The site on this gelsolin-like domain-containing protein, from a Thorarchaeota archaeon, posed a mixed chemical problem. Methionine, leucine and alanine side chains lay along a helix beside a charged arginine, with polar loops nearby. An antibody had to cover the greasy surface while leaving the charged and polar groups with partners or access to water. All structures and binding effects described here were predicted by computation, and none is an experimental finding.

The target sequence was: MARGFELLEDGTHPAVEVKKESLQSTKVFCVVDNSTHSVYLWKGSQSGMRKQLAGALAATEIRLECGERFKVQAIDQGEEPPGFLSLFEVETV

The starting antibody Fv was: VH: EVQLVESGGGLVQPGGSLRLSCAASEFTFSKHAMSWVRQAPGKGLEWVSVILGPEVTNYADSVKGRFTISRDNSKNTLYLQMNSLRAEDTGVYYCARDPLRGEDYWGQGTLVTVSS VL: DIQMTQSPSSLSASVGDRVTITCQASQDVGNYLNWYQQKPGKAPKLLIFDATKLQTGVPSRFSASGSGTDFTFTISSLQPEDIATYYCHQDGSRTATFGQGTRLEIK

In silico complex, binder last:
Amino acid sequence: MARGFELLEDGTHPAVEVKKESLQSTKVFCVVDNSTHSVYLWKGSQSGMRKQLAGALAATEIRLECGERFKVQAIDQGEEPPGFLSLFEVETV
Amino acid sequence: EVQLVESGGGLVQPGGSLRLSCAASEFTFSKHAMSWVRQAPGKGLEWVSVILGPEVTNYADSVKGRFTISRDNSKNTLYLQMNSLRAEDTGVYYCARDPLRGEDYWGQGTLVTVSS
Amino acid sequence: DIQMTQSPSSLSASVGDRVTITCQASQDVGNYLNWYQQKPGKAPKLLIFDATKLQTGVPSRFSASGSGTDFTFTISSLQPEDIATYYCHQDGSRTATFGQGTRLEIK
């Protein structure tokens, strides 16, 4: 699981622990990956315009707090890059 | 008060291209989603596109693949690049600000005419 | 894209009348339905957002109700300055959509 933020339609983004099963089609999340200097904006395929815009605002705020080297990367559900998916892999013992 | 001023409209032949600009002032441009909405002569409103940052854009099906919305936050300017123009793209193009509760401020529009 | 259907397409009423316009969405849009007024030669003006909420500076004779797929817009006592075309607008899906408009004239 990864630390992130769930984006709500009112523009708030409470902190949550993001698991692969959390990535539901109606939802939008931000996930910070310090190792790649990325703020991922994950957009569910059924998420509405209001949540996506709230997500873009939150991702921009998070990027600025993390530093200028960080980049926002928008991800559409179903087109997740391997680097994003690796954040949710179960560690081997 | 919020000010939005469109420019760049004109007469263009089918298949041609045109770039619209919208100059914004009196609000924090970088923190707002911006939209383009068009209206054919004597017809209703048609939503075209929205942008919030370069990372989130959406388009109406009628323009997807032909139009590109963009913005330059250092210049407080919204753009619409229109390629492969068709007669049905003729209309007044408005830019509008969206504070996540509908488009609350609109420009006065710029006319685009696509005709042979 | 979601389709939005307004009724009626046009209407004529007298000053002081109660006017009602309806809007139907092809899919559930929750409360994400807005109402705009457009006077001839002018840009649209937002009147009501999120189905029922009155935008700042809009007279209280304007109101609206509904959720899901069926929405109603009301002018409680029509005034001469209300001559305009009225549009519903959904912004709850991945794209936004306007209704076809209702042209309101005063006798």

Numbering ran sequentially along each chain, not by an antibody convention. Antibody residues are marked heavy or light, and the reference means the best design at that point.

In the starting model, heavy Ala33, Val50, Leu52 and Leu100 surrounded target Leu53, while heavy Trp47 and Val50 and light Ala96 met target Met49. Light Asp50 and Asp91 formed salt bridges with target Arg50.

## Variant 1: heavy Leu52Pro

Heavy Leu52, in CDR-H2, lay against Leu53, Ala56 and Leu57 of the target helix. With proline there, predicted binding was about the same, and the reference stayed. Proline reached the same residues. Heavy Val56 picked up target Leu41, while heavy Ala33 lost target Leu53 and heavy Val50 lost target Met49. In this setting, the gains and losses may have roughly cancelled.

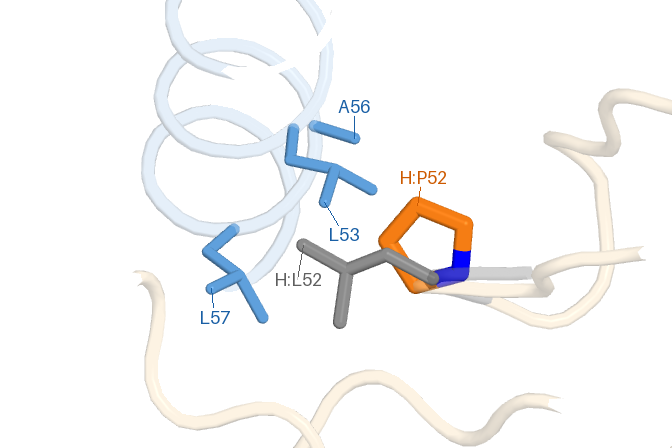
Heavy Leu52Pro is shown with the old side chain in gray, the new one in orange, and target Leu53, Ala56 and Leu57 in blue. Throughout, dashed lines are the polar contacts of just the one model drawn; the description keeps to bonds found in a majority of the models.

## Variant 2: heavy Ala33Phe/light Arg94Lys

Heavy Ala33, in CDR-H1, touched target Leu53, and light Arg94, in CDR-L3, only grazed the target around Gly44 to Gln52 and at Asp76. The variant was a poorer predicted binder and was dropped. Its placement was too uncertain to assign contacts. A phenyl ring may have crowded a space that suited a methyl group, but neither substitution was tested alone.

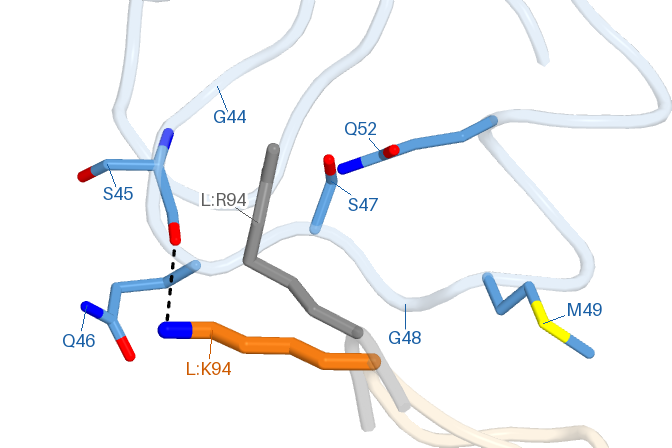
Light Arg94Lys is shown with target Gly44, Ser45, Gln46, Ser47, Gly48, Met49 and Gln52.

## Variant 3: heavy Leu100Trp

Heavy Leu100, in CDR-H3, made a backbone hydrogen bond with target Arg50 and rested against target Leu53, Ala54 and Leu57. The modelled interface deteriorated with tryptophan, so leucine stayed. No reliable binding arrangement emerged. The broad, rigid indole was plausibly too large for this stretch of helix, however hydrophobic it was.

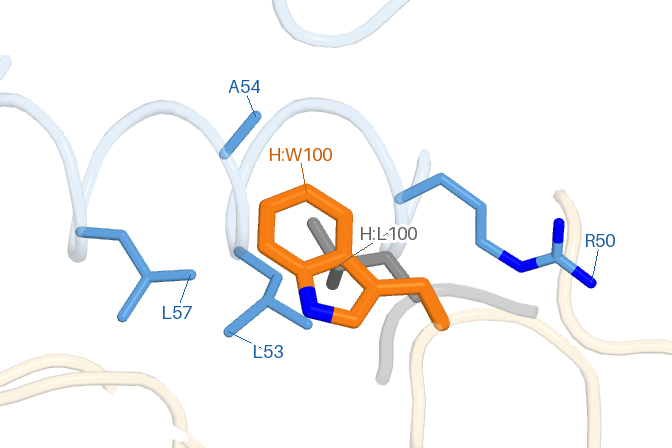
Heavy Leu100Trp is shown with target Arg50, Leu53, Ala54 and Leu57.

## Variant 4: heavy Leu100Tyr/light Tyr32Val

Heavy Leu100, against the same helix, was replaced together with light Tyr32 of CDR-L1, which hydrogen-bonded to target Glu9 and leaned on both Glu9 and Arg50. This pair gave a poorer predicted binder and was set aside. Again the complex could not be placed with confidence. A ring at heavy 100 may have been too bulky, and valine lacked the reach and hydroxyl of tyrosine, but their effects could not be separated.

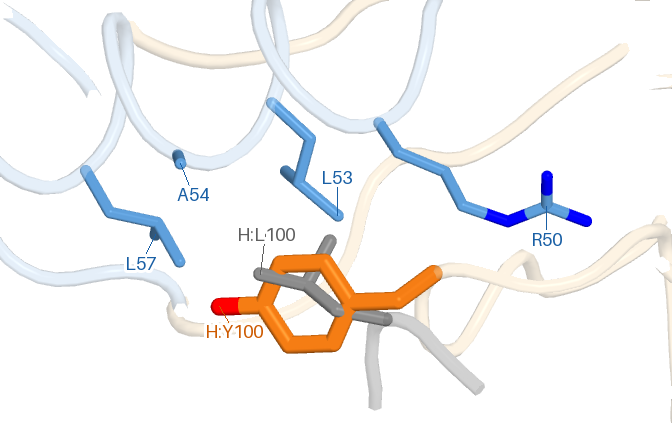
Heavy Leu100Tyr is shown with target Arg50, Leu53, Ala54 and Leu57.

## Variant 5: light Arg94Asn

Light Arg94 skimmed the target's Gly44 to Gln52 stretch and Asp76 without a firm interaction. Asparagine made a better predicted binder, which became the reference.

Light Asn94 hydrogen-bonded to target Asp76, and the antibody shifted. Heavy Val56 gained target Leu41 and Ala74, and light Tyr32 bonded to the backbone of target Ser47. Losses included the salt bridge from light Asp91 to target Arg50 and the backbone bond from light Ser93 to target Met49. A short amide may have suited this polar edge, although the gain could also have come from the overall repositioning.

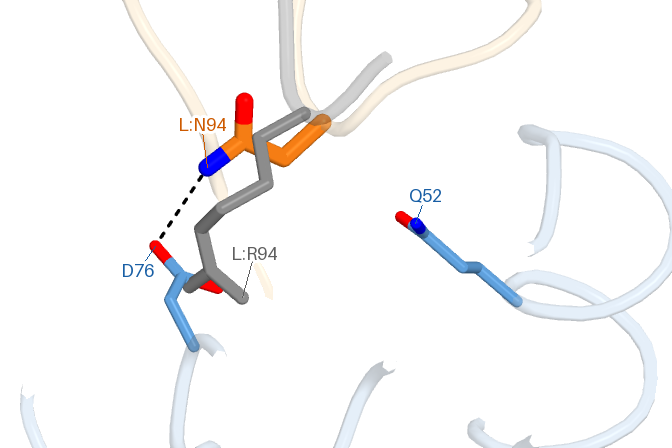
Light Arg94Asn is shown with target Gln52 and Asp76, the old binder laid onto the new pose.

## Variant 6: heavy Glu55Tyr/Asn58Leu

Both CDR-H2 residues were only loosely engaged in the reference, heavy Glu55 near target Val72 and Ala74, and heavy Asn58 near target Lys43, Gln52 and Asp76. The modelled interface improved, and both substitutions were carried forward.

Heavy Tyr55 lay against target Ala59, Thr60 and Val72, and heavy Leu58 met target Met49. As the antibody moved again, heavy Trp47, Leu52 and Leu100 also closed on Met49, while heavy Val56 lost target Leu41, Ala56 and Ala74. Covering largely nonpolar surface with a ring and a hydrocarbon chain probably helped, though the share of each was unknown.

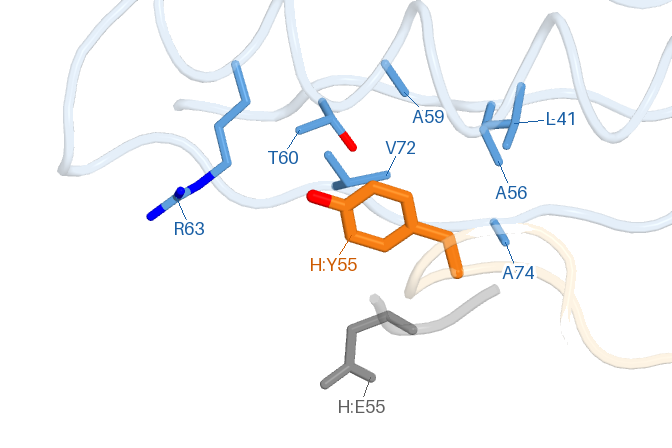
Heavy Glu55Tyr is shown with target Leu41, Ala56, Ala59, Thr60, Arg63, Val72 and Ala74.

## Variant 7: light Asn94Tyr/Ala96Ser

By now light Asn94 hydrogen-bonded to target Gln52 and to the backbone of Ser45 and Gly48, while light Ala96, also in CDR-L3, just brushed target Met49. The result was a poorer predicted binder, and neither substitution was kept.

Light Tyr94 only skimmed target Gln46 to Met49, without the amide's hydrogen bonds. Light Ser96 sat against Met49, but heavy Leu52 and Leu100 lost it. A bulky ring may have fitted the loop badly, although this pair alone could not establish the cause.

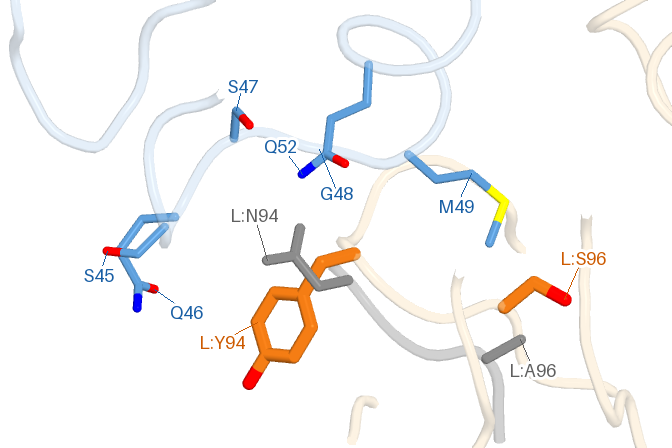
Light Asn94Tyr/Ala96Ser is shown with target Ser45, Gln46, Ser47, Gly48, Met49 and Gln52.

## Variant 8: heavy Leu100Ile/light Asp50Asn

Heavy Leu100 contacted target Met49, Arg50 and Leu53, with a backbone hydrogen bond to Arg50. Light Asp50, in CDR-L2, formed a salt bridge with that arginine. Together the substitutions produced a better predicted binder and a new reference.

Heavy Ile100 lay against target Leu53 and Leu57, light Asn50 held target Arg50 through a hydrogen bond, and light Asp91 gained target Met49. Isoleucine kept leucine's size and aliphatic character, perhaps explaining why it was accommodated where the aromatic variants had fared poorly. The light 50 salt bridge appeared dispensable, but neither substitution could be credited alone.

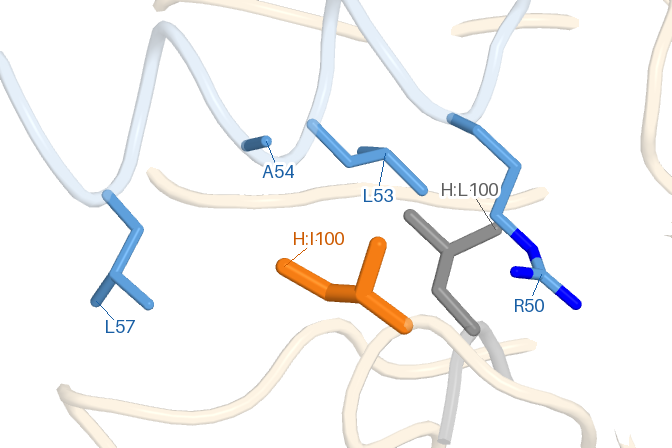
Heavy Leu100Ile is shown with target Arg50, Leu53, Ala54 and Leu57, the old binder laid onto the new pose.

## Variant 9: light Asp91Pro

Light Asp91, in CDR-L3, touched target Met49 and Arg50 and had regained its salt bridge with the arginine. Proline made a far poorer predicted binder and was rejected. The model offered no dependable placement. Proline removed both the carboxylate and the backbone NH while constraining the loop, so lost charge pairing, an altered backbone or both could have been responsible.

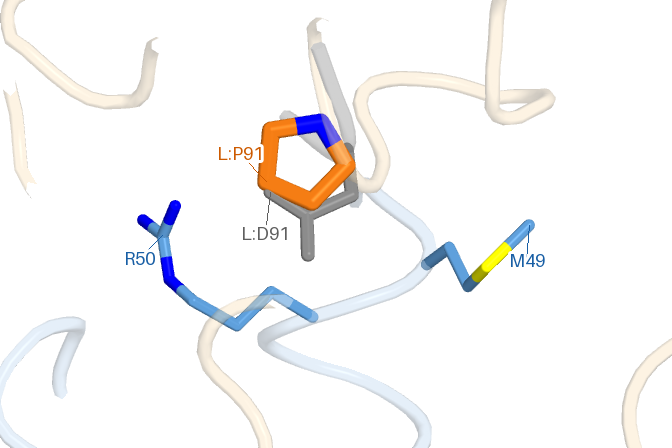
Light Asp91Pro is shown with target Met49 and Arg50.

## Variant 10: heavy Pro54Ser

Heavy Pro54, in CDR-H2, had no consistent contact with the target. With serine, the modelled interface improved, and the substitution joined the reference. Heavy Ser54 merely grazed target Ala74, while heavy Ala33 lost target Leu53 and light Asp91 lost target Met49. These contacts did not explain the gain; a less constrained loop was one possibility.

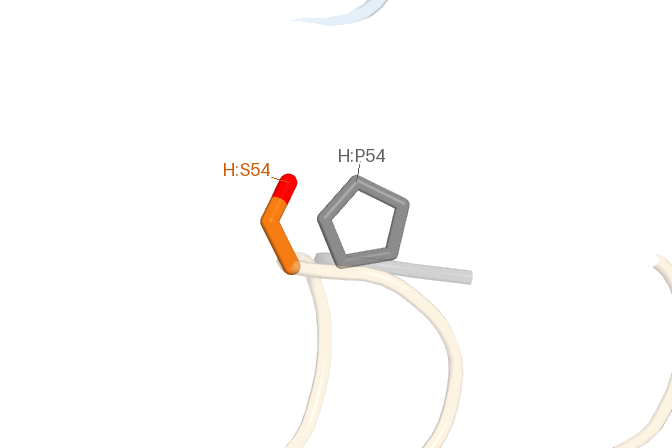
Heavy Pro54Ser is shown, with no target residue close enough to be drawn.

## Variant 11: light Tyr32Glu

The ring of light Tyr32 rested against target Glu9 and Arg50. The modelled interface deteriorated sharply with glutamate, and tyrosine was retained.

Light Glu32 still touched Arg50 but lost Glu9. Heavy Ile100 gained contact with target Arg50, yet the arginine lost its salt bridge with heavy Asp98 and its backbone bond with light Asp91. The new carboxylate may have repelled target Glu9 and disturbed the arginine's existing partners, while also removing a broad packing surface.

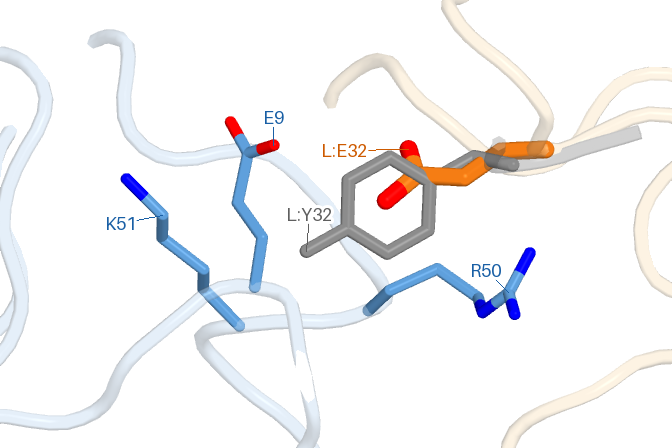
Light Tyr32Glu is shown with target Glu9, Arg50 and Lys51.

## Variant 12: light Ala96Ser

Light Ala96, now against target Met49, was replaced on its own. Predicted binding was essentially unchanged, so alanine stayed. Serine kept the Met49 contact, and light Asn31 gained a backbone hydrogen bond with target Glu9. Either small side chain seemed to fit. This pointed to light Asn94Tyr as the likelier liability in variant 7, although the reference had since changed.

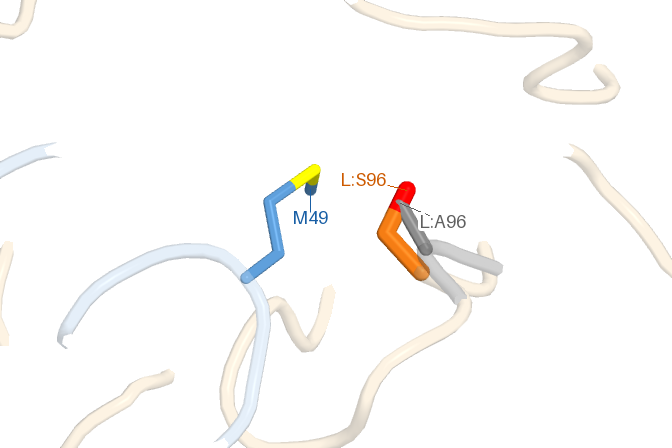
Light Ala96Ser is shown with target Met49.

## Variant 13: heavy Leu52Pro

The substitution from variant 1 was made in the current reference, where heavy Leu52 again met target Leu53, Ala56 and Leu57. This time it gave a far poorer predicted binder and was discarded.

Proline kept those contacts, but heavy Tyr55 lost target Ala74 and its backbone hydrogen bond with target Lys43. Heavy Val56 exchanged target Gln52 for Ala56. The remodelled CDR-H2, now carrying Ser54, Tyr55 and Leu58, may have needed a backbone shape that proline disfavored. Tolerance in one background had not carried over to another.

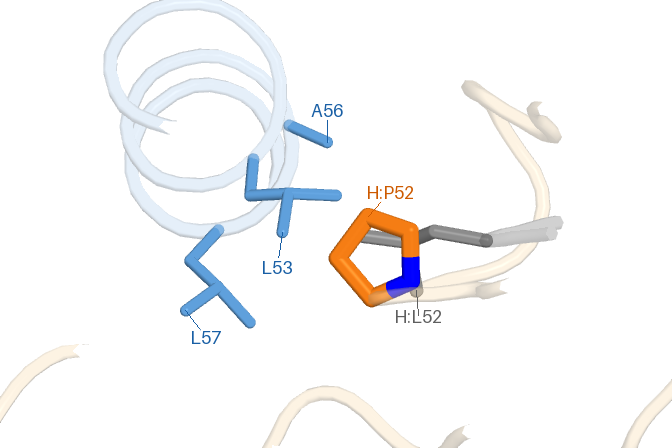
Heavy Leu52Pro is shown with target Leu53, Ala56 and Leu57.

## Variant 14: heavy Leu58Thr/light Tyr32His

Heavy Leu58 lay against target Met49, and light Tyr32 against target Glu9 and Arg50. The modelled interface deteriorated, leaving the reference in place.

Heavy Thr58 scarcely reached Met49, whereas light His32 hydrogen-bonded to both Glu9 and Arg50. The antibody shifted, with heavy Val50 losing target Leu53 and heavy Leu52 losing target Ala56 and Leu57. The new hydrogen bonds apparently did not make up for thinner nonpolar packing, though either substitution might have caused the shift.

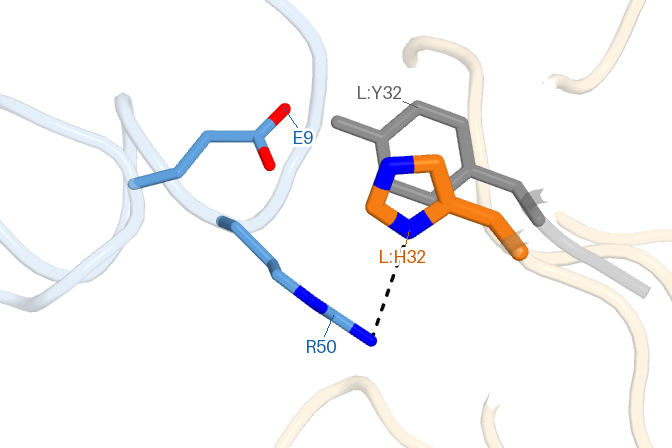
Light Tyr32His is shown with target Glu9 and Arg50, the old binder laid onto the new pose.

## Variant 15: heavy Leu52Phe

Heavy Leu52 still covered target Leu53, Ala56 and Leu57. Phenylalanine yielded a better predicted binder and was adopted.

The ring met the same residues. Across the interface, light Asn31 gained packing and a backbone hydrogen bond with target Glu9, and light Tyr32 reached target Lys51. A larger hydrophobic face probably covered the helix more fully without proline's backbone restriction, and may have helped seat the light chain.

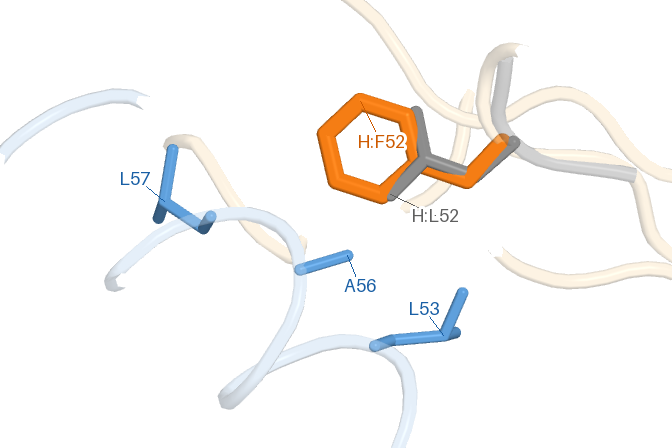
Heavy Leu52Phe is shown with target Leu53, Ala56 and Leu57.

## Variant 16: light Asn94Arg

This substitution restored the starting residue at light 94, where asparagine hydrogen-bonded to target Gln52 and the backbone of Ser45 and Gly48. The modelled interface neither improved nor deteriorated appreciably, and asparagine was kept.

Light Arg94 only brushed that region, and light Tyr32 lost target Lys51. The amide's hydrogen bonds therefore seemed unnecessary in this background. Its earlier advantage may have depended on the antibody's position before the other substitutions accumulated.

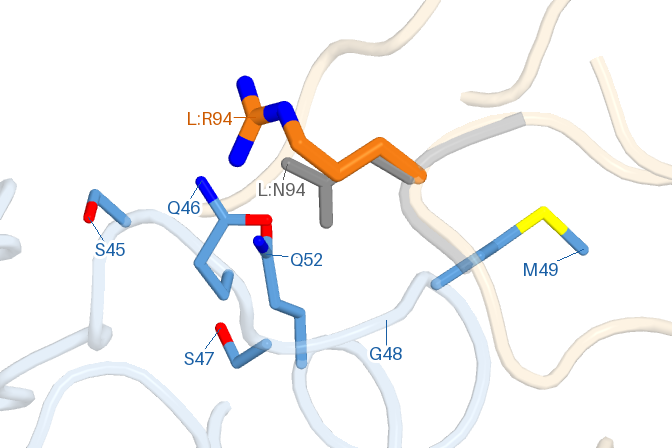
Light Asn94Arg is shown with target Ser45, Gln46, Ser47, Gly48, Met49 and Gln52.

## The final design

Variant 15 was the best design overall, with the sequence: VH: EVQLVESGGGLVQPGGSLRLSCAASEFTFSKHAMSWVRQAPGKGLEWVSVIFGSYVTLYADSVKGRFTISRDNSKNTLYLQMNSLRAEDTGVYYCARDPIRGEDYWGQGTLVTVSS VL: DIQMTQSPSSLSASVGDRVTITCQASQDVGNYLNWYQQKPGKAPKLLIFNATKLQTGVPSRFSASGSGTDFTFTISSLQPEDIATYYCHQDGSNTATFGQGTRLEIK

It carried heavy Leu52Phe/Pro54Ser/Glu55Tyr/Asn58Leu/Leu100Ile and light Asp50Asn/Arg94Asn. It was a far better predicted binder than the start, and its interface was modelled with confidence.

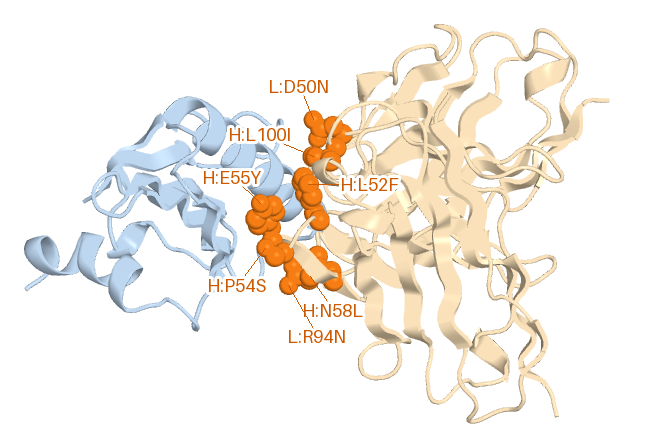
The whole final complex is shown with the target in pale blue, the binder in pale orange and the side chains that differ from the start as orange spheres.

## What the predictions favored

The predictions favored nonpolar cover along the target helix. Target Leu53 and Leu57 were shared by an aromatic heavy Phe52 and an aliphatic heavy Ile100. Target Met49 was enclosed by heavy Trp47, Val50 and Leu58 and a small residue at light 96. Heavy Tyr55 extended the cover to target Thr60, Val72 and Ala74, with serine preferred to proline beside it at heavy 54.

Target Arg50 was best served by the carboxylates of light Asp91 and heavy Asp98, with light Tyr32 spanning it and target Glu9. Light 50 could be a neutral amide, and light 94 ultimately accepted asparagine or arginine.

The clearest things to avoid were proline at light 91, proline at heavy 52 in the remodelled loop, glutamate at light 32 and tryptophan at heavy 100. Evidence against rings at heavy 33 or light 94, and against threonine at heavy 58, came only from paired substitutions. Overall, the models favored close nonpolar packing with the partners of target Arg50 left in place.